User: What is the target?

Advisor: It is SecB, a preprotein translocase subunit from Micrococcales, possibly just one domain of it. The site combines an exposed strand with a neighbouring, largely hydrophobic surface of helices and loops.

User: I am starting from a 72-residue minibinder.
Target sequence: MLPVVELTEIKVYEITGRRIDDPDAAVEPEQSLDVQARGSENWFETRVKLSVDTSEAQLLADVGAVFTFSEPLKVPQVAAGEFVEKVGVMAVYPFLREHIFTTAGRLGVAPPVLGLLRAGTFTIASDQQDSDR
Starting binder: SRLAEAFILIAARIAVVMAYPPEERRERARRAAEMFPEELREEFLEIYREIARQYRESGGKEFRVRRRFPLN

Structure prediction before any mutation:
């Protein structure tokens, strides 16, 4: 019998934004990704923090997707693993993108162009057939 | 920048590998790396080794990986 895996919570740990008020500050535009995973036999969490530093703002979103199992996970399950991979990424990625975009709007700064949005091709190639193999 | 885009997927895929028994992980990681474009496979395996080390140190409970990328 395969365990049922459910997404039971989306946790927003932090959403912050700070407008940069010093036009002379030397800031090289940069993004930082921090990926964490933790869990036990009954649950696990995939958590991603995205920080974006630009000359106009410092933006941060930190979000976790929590999954629970119907039975303790004692033997690896291929189907469960693929579900976690697909659902975990799809659950966290849109929230990170939306929070960063919305926070930039609240500060009155141009929203950063996130590579994650353009990587949809790359991510999609991972979930779709790659035409250049 | 393409590495930034792939980084989340790589980490998530390795988390799946770590759900398997330790003796199966290396082969599963090798197969999983083949699902990614060839230019990312070395980075995939580097991140795998980093996560596997953290798993050993935490008793199989957690990992944390971080990467920084130019915005453009």
């Amino acid at each position: 019998m395969l365990p049922v895996v459910e997404l039971t919570e989306i946790k927003v740990y932090e959403i912050t934004g700070r407008r940069i008020d010093d036009p002379d500050a030397a800031v090289e535009p940069e993004q930082s990704l921090d990926v964490q995973a933790r869990g036990s036999e009954n649950w696990f969490e995939t958590r991603v923090k995205l920080s974006v530093d630009t000359s106009e703002a410092q933006l941060l979103a930190d979000v976790g997707a929590v999954f629970t199992f119907s039975e303790p996970l004692k033997v690896p399950q291929v189907a469960a693993g693929e579900f976690v991979e697909k659902v975990g990424v799809m659950a966290v990625y849109p929230f990170l993108r939306e929070h960063i975009f919305t926070t930039a709007g609240r500060l009155g700064v141009a929203p950063p162009v996130l590579g994650l949005l353009r990587a949809g091709t790359f991510t999609i190639a991972s979930d779709q057939q790659d035409s250049d193999r | 920048s393409r590495l930034a885009e792939a980084f989340i997927l790589i980490a998530a895929r390795i988390a799946v590998v770590m759900a398997y028994p330790p003796e199966e992980r290396r082969e599963r990681a090798r197969r999983a790396a083949e699902m990614f474009p060839e230019e990312l496979r070395e980075e995939f395996l580097e991140i795998y080794r980093e996560i596997a080390r953290q798993y050993r140190e935490s008793g199989g409970k957690e990992f944390r990986v971080r990467r920084r990328f130019p915005l453009n």
How do they fit together?

Advisor: All structures and binding outcomes here come from computation, not measurement. The binder's strand pairs backbone to backbone with target Gln31, Leu33, Val35 and Ala37, while its first helix lies against target Leu33, Val35, Val89 and Phe122. Each variant carries swaps in the binder and is compared with the parent sequence, the best design so far.

User: Does Met35Gln/Phe36Arg tend to improve or spoil binding?

Advisor: It is predicted to spoil it badly, leaving no reliable pose. Neither original residue, at the end of the binder's second helix, touches the target steadily. These hydrophobic side chains may instead support the binder's own fold.

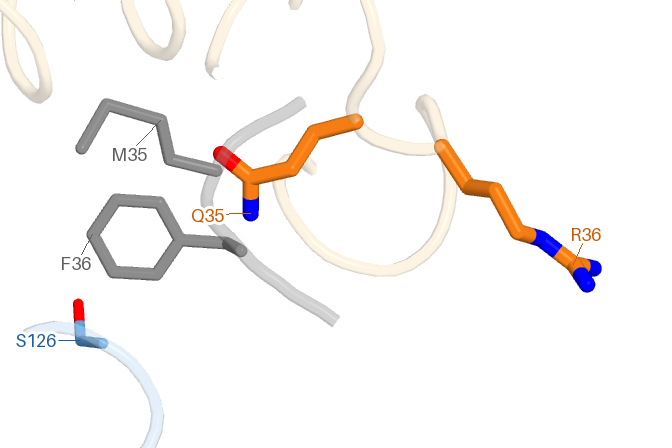
Met35Gln/Phe36Arg on the parent's pose near target Ser126, with old side chains gray, new ones orange and target residues blue. These views use one predicted model apiece and draw its polar contacts as dashes; the discussion ignores those that don't recur across predictions.

User: What happens to binding with Leu9Met/Arg67Asn?

Advisor: Predicted binding deteriorates sharply, and the placement becomes uncertain. In the parent, helical Leu9 rests on target Val89, and Arg67 in the strand makes a backbone hydrogen bond with target Leu33. Either swap could be responsible.

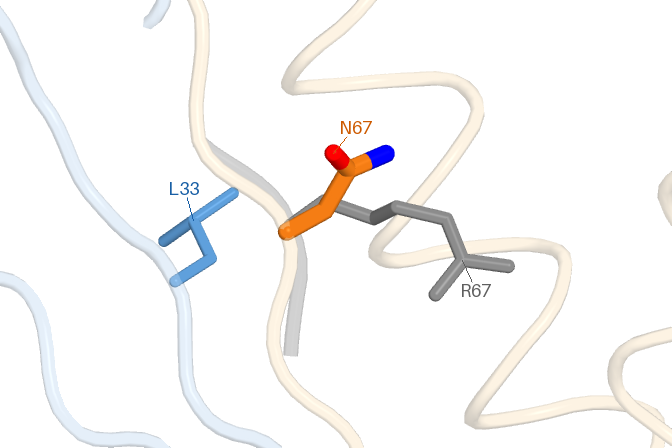
Arg67Asn beside target Leu33.

User: Does Phe7Leu/Arg28Gln improve recognition of the target?

Advisor: No, modelled recognition worsens. Phe7 in the first helix covers target Leu33 and Val35, whereas leucine keeps only Val35. Gln28 in the second helix loses arginine's faint touch on target Val78, and the binder shifts. The smaller side chain at 7 may fill this hydrophobic patch less well.

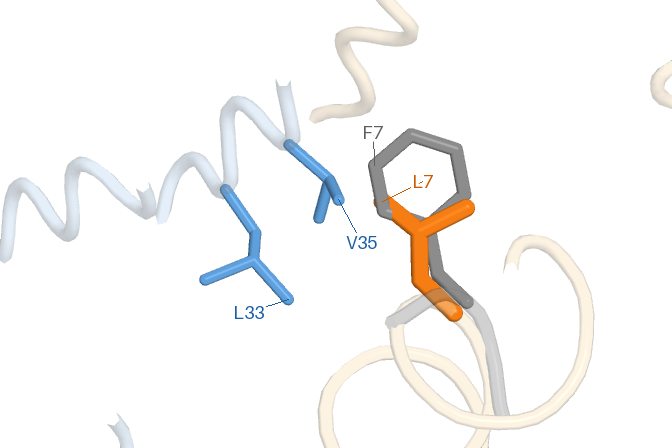
Phe7Leu with target Leu33 and Val35.

User: What does Ala12Lys/Arg68Gln do to affinity?

Advisor: It reduces predicted affinity. Ala12 in the first helix only grazes target Val89, while lysine reaches target Glu85. Strand position 68 loses its positive charge and moves from target Glu30 to Ser32. The binder shifts, parting its Phe7 from target Val35 and its Val16 from target Gly81, which may outweigh the new contacts.

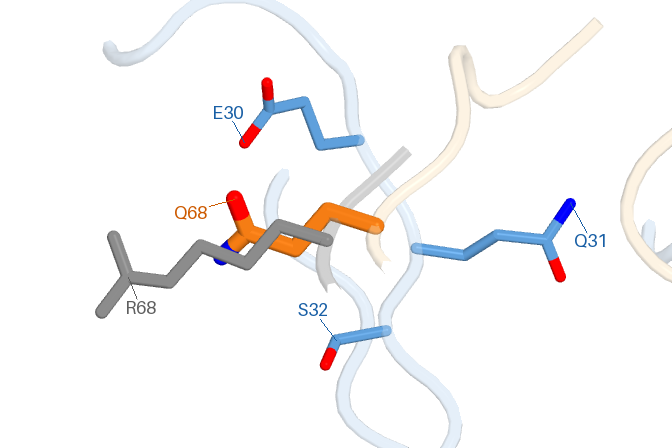
Arg68Gln with target Glu30, Gln31 and Ser32.

User: Is Leu9Ile/Arg28Tyr likely to help or harm binding?

Advisor: Neither, according to the prediction. Position 9 trades target Val89 for Phe122, one hydrophobic partner for another. Tyr28 finds no lasting partner, but arginine had little contact to lose.

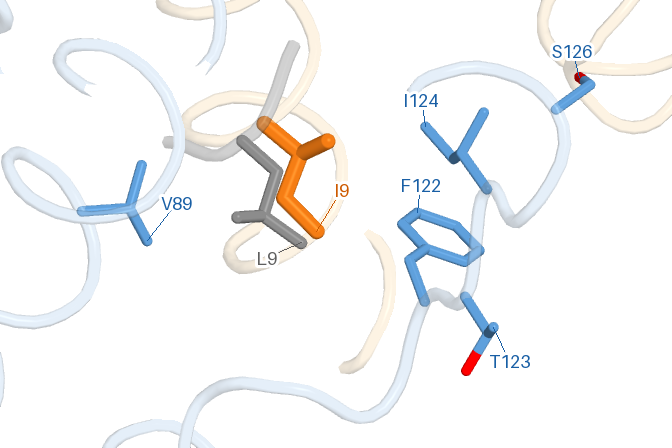
Leu9Ile near target Val89 and Phe122.

User: How does binding respond to Ile8Leu/Arg66Lys?

Advisor: It is expected to improve, and this variant becomes the parent sequence. In the first helix, Leu8 keeps isoleucine's contact with target Leu33 and adds Leu116 and Phe122. In the strand, Lys66 stays against target Asp34 but loses arginine's hydrogen bond to target Ser32. Broader hydrophobic packing is a plausible reason, though both swaps arrive together.

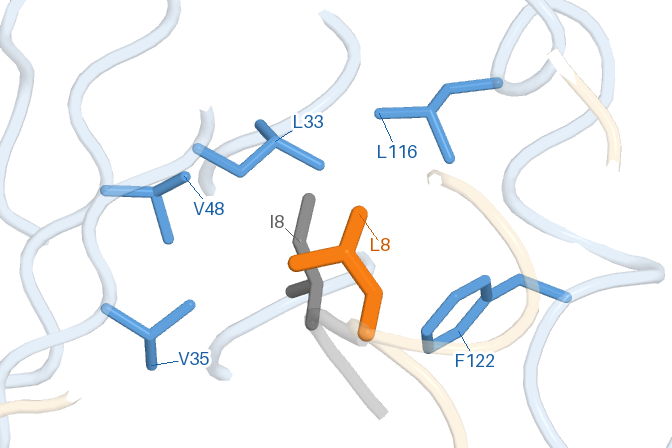
Ile8Leu among target Leu33, Leu116 and Phe122.

User: Is recognition better with Arg68Ser/Leu71Tyr?

Advisor: No, it is predicted to be worse. Ser68 adds hydrogen bonds to target Glu30 and Ser32, which arginine already touches. In the binder's tail, Tyr71 keeps the backbone bond to target Pro29 and reaches target Val52, Pro112 and the Val113 backbone. However, both it and binder Phe69 lose target Gln31. That loss, or the missing charge near Glu30, may cost more than the new bonds bring.

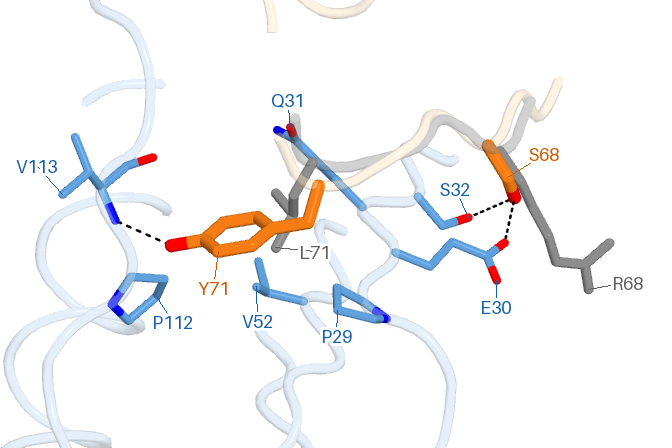
Arg68Ser/Leu71Tyr with target Pro29, Glu30, Ser32, Val52 and Val113.

User: How does Leu9Pro/Met35Leu affect affinity?

Advisor: It leaves predicted affinity about level. Pro9 keeps target Phe122, leucine's partner in this parent, and adds Leu117. Position 35 remains hydrophobic and only skims the target. Binder Glu5 gains a salt bridge to target Arg118, and binder Leu8 reaches target Val48. Such gains might offset the strain proline usually puts on a helix.

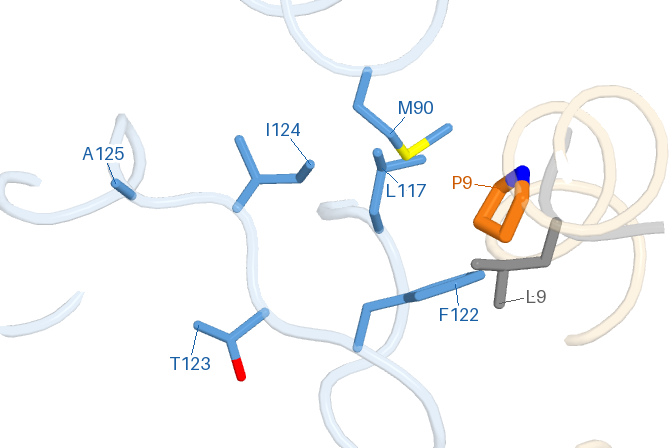
Leu9Pro near target Leu117 and Phe122.

User: Would Met35Ser/Phe36Lys improve or spoil binding?

Advisor: The model has it spoiling binding severely, with no dependable pose. In the parent, Met35 merely brushes target Ser126 and Asp127, and Phe36 has no steady target partner. Making this pair polar is again costly, consistent with a role in the binder's fold.

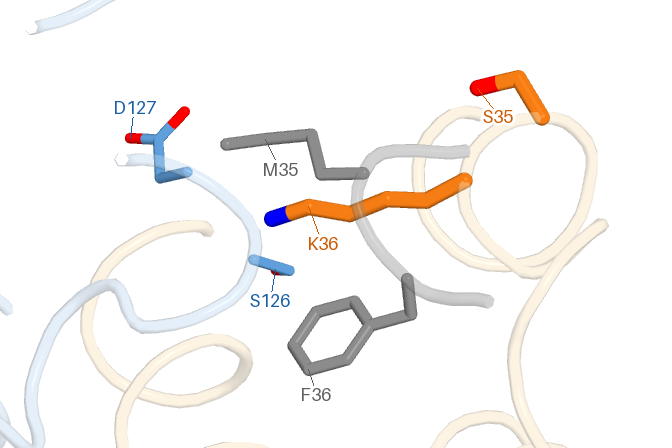
Met35Ser/Phe36Lys on the parent's pose near target Ser126 and Asp127.

User: What becomes of binding with Phe36Ala/Lys66Arg?

Advisor: Predicted binding deteriorates. Arg66 stays on target Asp34 and regains the hydrogen bond to Ser32, while position 36 remains off the interface. The binder shifts, and its Val16 leaves target Glu85. Removing the ring may loosen the fold, but the return to arginine could also contribute.

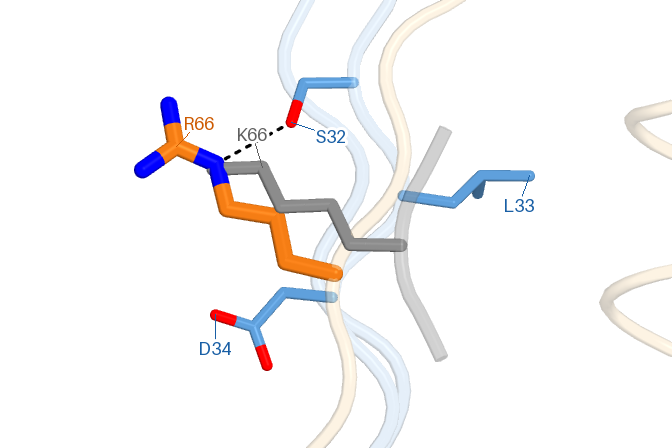
Lys66Arg with target Ser32 and Asp34.

User: Does Leu8Val/Pro70Leu give better recognition?

Advisor: No, computed recognition worsens. Val8 holds target Leu33 and gains Val89, but loses Leu116 and Phe122. Leu70, at the strand's end, meets target Glu28, where proline only grazed target Pro29 and Glu30. Valine, branched near the backbone like the earlier isoleucine, may lack leucine's reach.

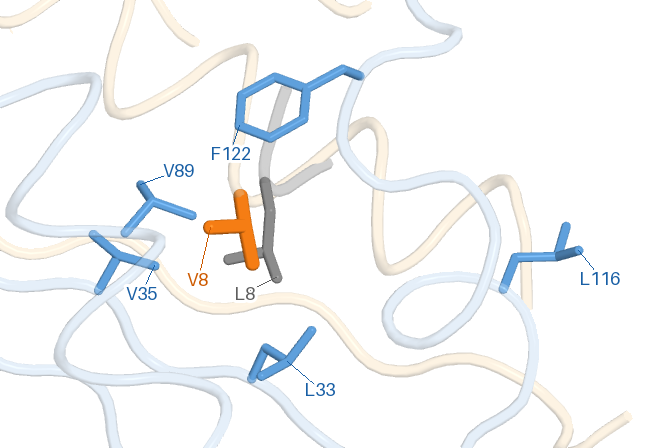
Leu8Val among target Leu33, Val89, Leu116 and Phe122.

User: What does Phe63Met/Leu71Thr do to affinity?

Advisor: It reduces predicted affinity greatly. Met63 in the strand preserves phenylalanine's backbone bond and packing with target Ala37. Thr71 still touches target Pro29, Glu30 and Gln31, but the backbone bond to Pro29 disappears. The end of the pairing may loosen, although the missing ring at 63 could matter too.

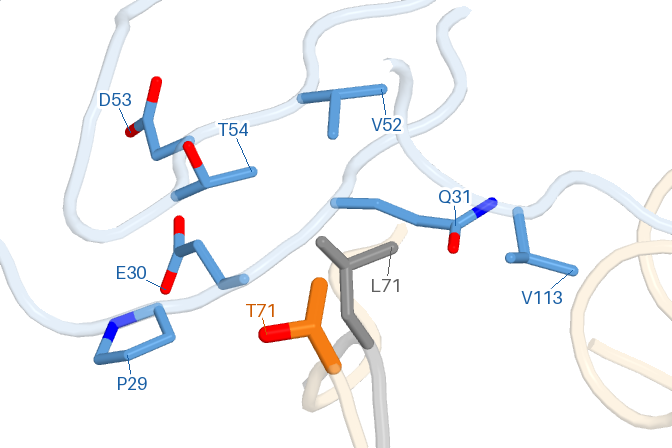
Leu71Thr near target Pro29, Glu30 and Gln31.

User: Does Glu5Gly/Phe69Trp tend to help or hurt binding?

Advisor: It seems to do neither in the model. Gly5 gives up most of glutamate's packing on target Leu116 and Phe122. Trp69 keeps the backbone bond to target Gln31, while its side chain lies on target Leu33 rather than Gln31. Either both swaps are tolerated or their effects cancel.

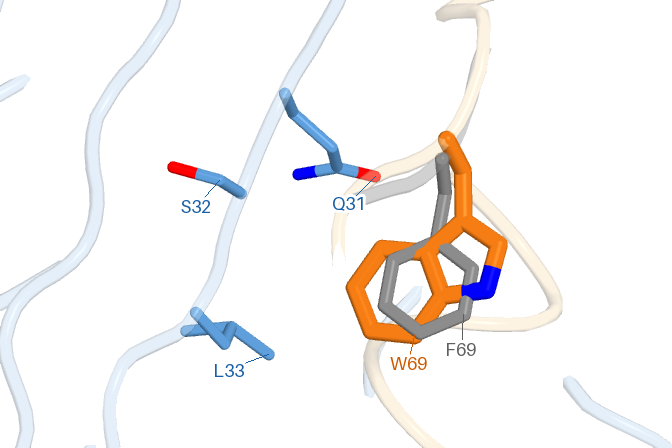
Phe69Trp with target Gln31 and Leu33.

User: What happens when the binder carries Ala12Glu/Pro70Ile?

Advisor: Binding is predicted to deteriorate steeply. Ala12 sits against target Glu85, whereas glutamate ends up on target Val89 and Met90, poor company for a charge. Ile70 reaches target Glu28, the binder moves, and its Arg68 loses target Glu30. Position 12 may have little room, since lysine also accompanies a shift, but neither is tried alone.

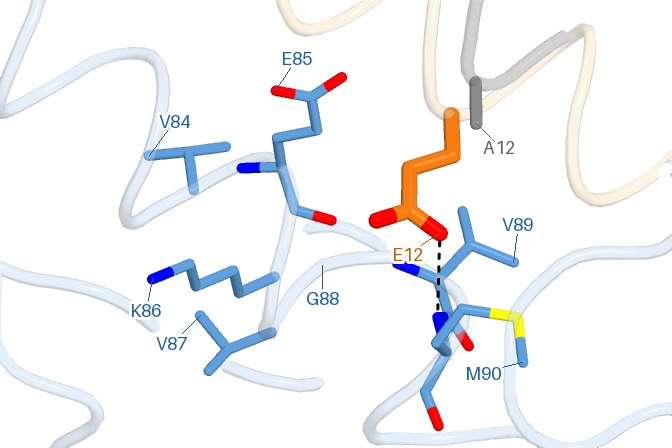
Ala12Glu near target Glu85, Val89 and Met90.

User: Does Lys66Pro/Leu71Tyr improve recognition?

Advisor: No, predicted recognition is far worse, and no convincing pose emerges. The parent has Lys66 on target Asp34 and Leu71 bonded to target Pro29. Tyr71 keeps a pose in its earlier variant, so suspicion falls on proline, whose ring and missing backbone NH suit a strand poorly.

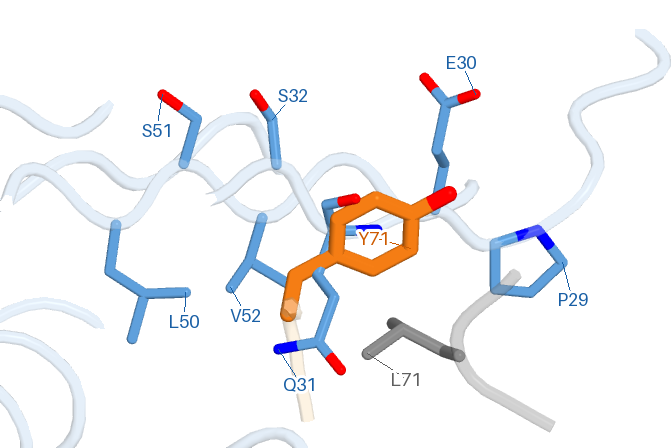
Leu71Tyr on the parent's pose near target Pro29, Glu30 and Gln31.

User: What is the effect of Lys61Glu/Arg67Gln on affinity?

Advisor: Computed affinity falls a long way. Loop position 61 keeps its backbone bond to target Gly39, position 67 keeps its bond to target Leu33, and Gln67 adds one to target Ser32. The contacts do not explain the drop. One possibility is that losing positive charge is costly beside the target's acidic strand.

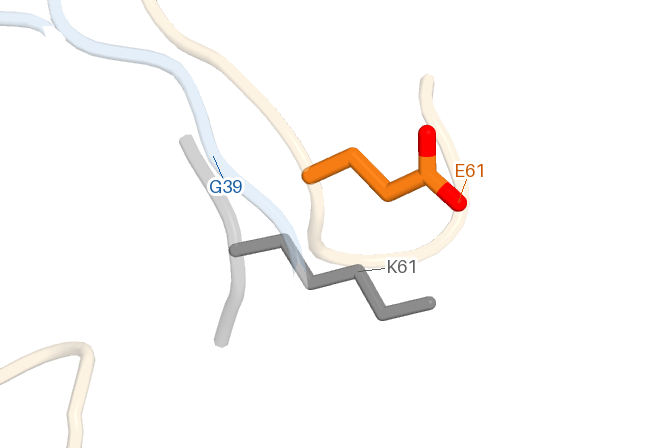
Lys61Glu beside target Gly39.

User: Does Arg13Ile/Ala19Leu improve or spoil binding?

Advisor: It is predicted to improve it, and this variant becomes the parent sequence. Ile13 abandons arginine's salt bridge with target Glu85 and has no steady partner. At the end of the first helix, Leu19 exchanges alanine's contact with target Gln77 for Val75, Val78, Ala80 and Phe83. The binder resettles: its Leu3 gains target Leu33 and Leu50, its Phe7 moves from target Val35 to Val89, and its Leu8 leaves Leu33. Filling the hydrophobic patch probably helps, though releasing the salt bridge may also permit the shift.

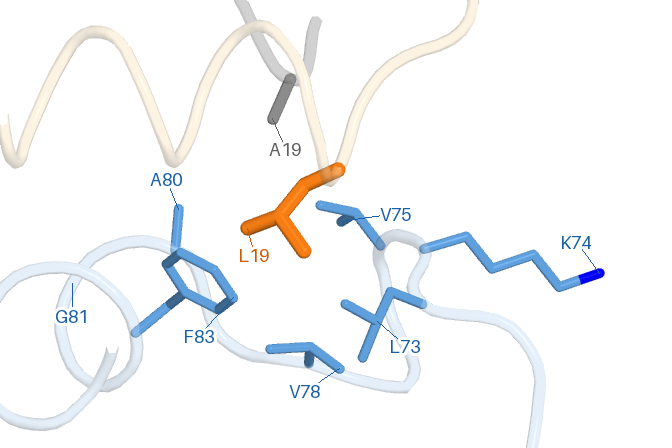
Ala19Leu among target Val75, Val78, Ala80 and Phe83.

User: How does binding fare with Ala12Val/Arg64Met?

Advisor: It deteriorates greatly in the prediction. Val12 presses on target Val84, which alanine only grazes, and on Phe122. Met64 in the strand touches target Gln36 and Arg38 but loses arginine's salt bridge to target Asp34. As the binder shifts, its Leu3, Met18 and Lys61 lose target Leu50, Phe83 and Gly39 respectively, despite new packing elsewhere. Crowding at 12 and the missing polar link are both plausible causes.

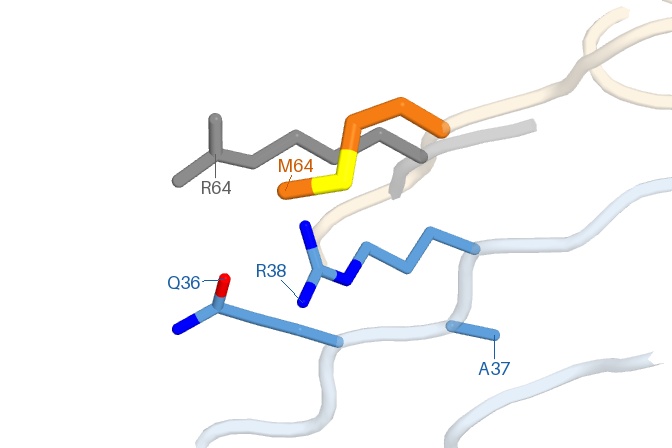
Arg64Met near target Gln36 and Arg38, with the parent laid onto the new pose.

User: Does Glu62Tyr/Arg64Gln confer improved recognition?

Advisor: No, predicted recognition is essentially unaffected. Tyr62 in the strand only brushes target Arg38, where glutamate packs. Gln64 replaces the salt bridge to target Asp34 with a hydrogen bond, keeps target Gln36, and removes a positive charge near target Lys49. A neutral polar partner for Asp34 appears sufficient here.

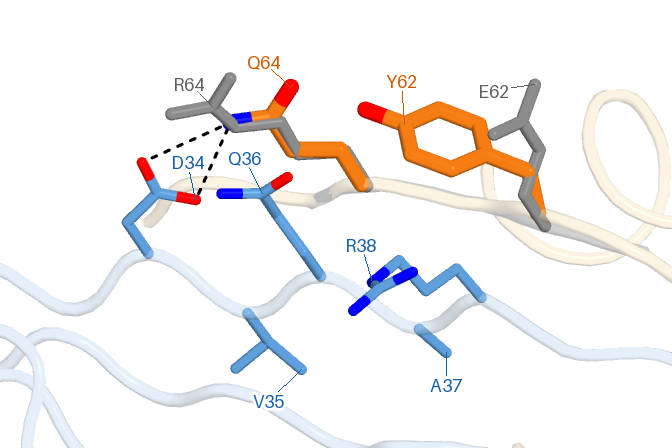
Glu62Tyr/Arg64Gln with target Asp34, Gln36 and Arg38.

User: Which design comes out best overall?

Advisor: The one carrying Ile8Leu/Arg13Ile/Ala19Leu/Arg66Lys. It is predicted to bind far better than the start, with a confidently modelled interface.
Final binder: SRLAEAFLLIAAIIAVVMLYPPEERRERARRAAEMFPEELREEFLEIYREIARQYRESGGKEFRVKRRFPLN

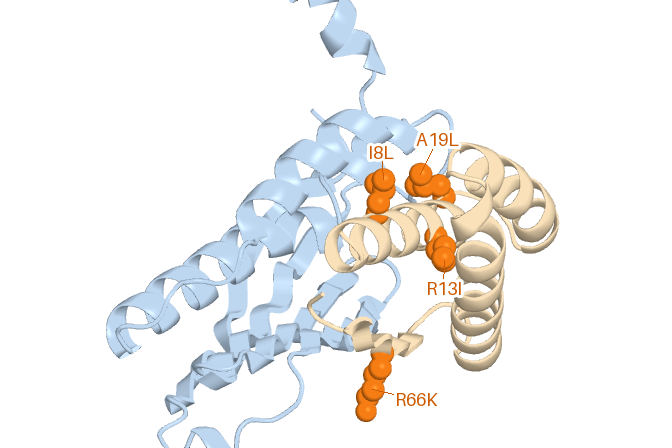
The final complex, with the target pale blue, the binder pale orange and side chains that differ from the start as orange spheres.

User: What does this target want from a binder?

Advisor: The predictions favor an unbroken strand, with binder positions 61, 63, 65, 67, 69 and 71 bonding to the target backbone from Gly39 to Pro29. Side chains that suit it include a polar partner for target Asp34 at 64, an aromatic at 69 and leucine at 71, probably with positive charges at 61, 67 and 68.

They also favor a hydrophobic helix face. Binder Phe7 lies among target Leu33, Val89, Met90, Tyr93, Leu96 and Leu117, with binder Leu3, Ile10, Ile14, Met18 and Leu19 extending the packing to target Leu50, Val35, Phe83 and Val75. Leucine is preferred at 8, while 9 accepts some variety.

They disfavor proline in mid-strand, larger residues than alanine at 12, and polar replacements for the pair at 35 and 36, even though that pair hardly meets the target. Since the swaps come in pairs, each single-position preference remains an inference.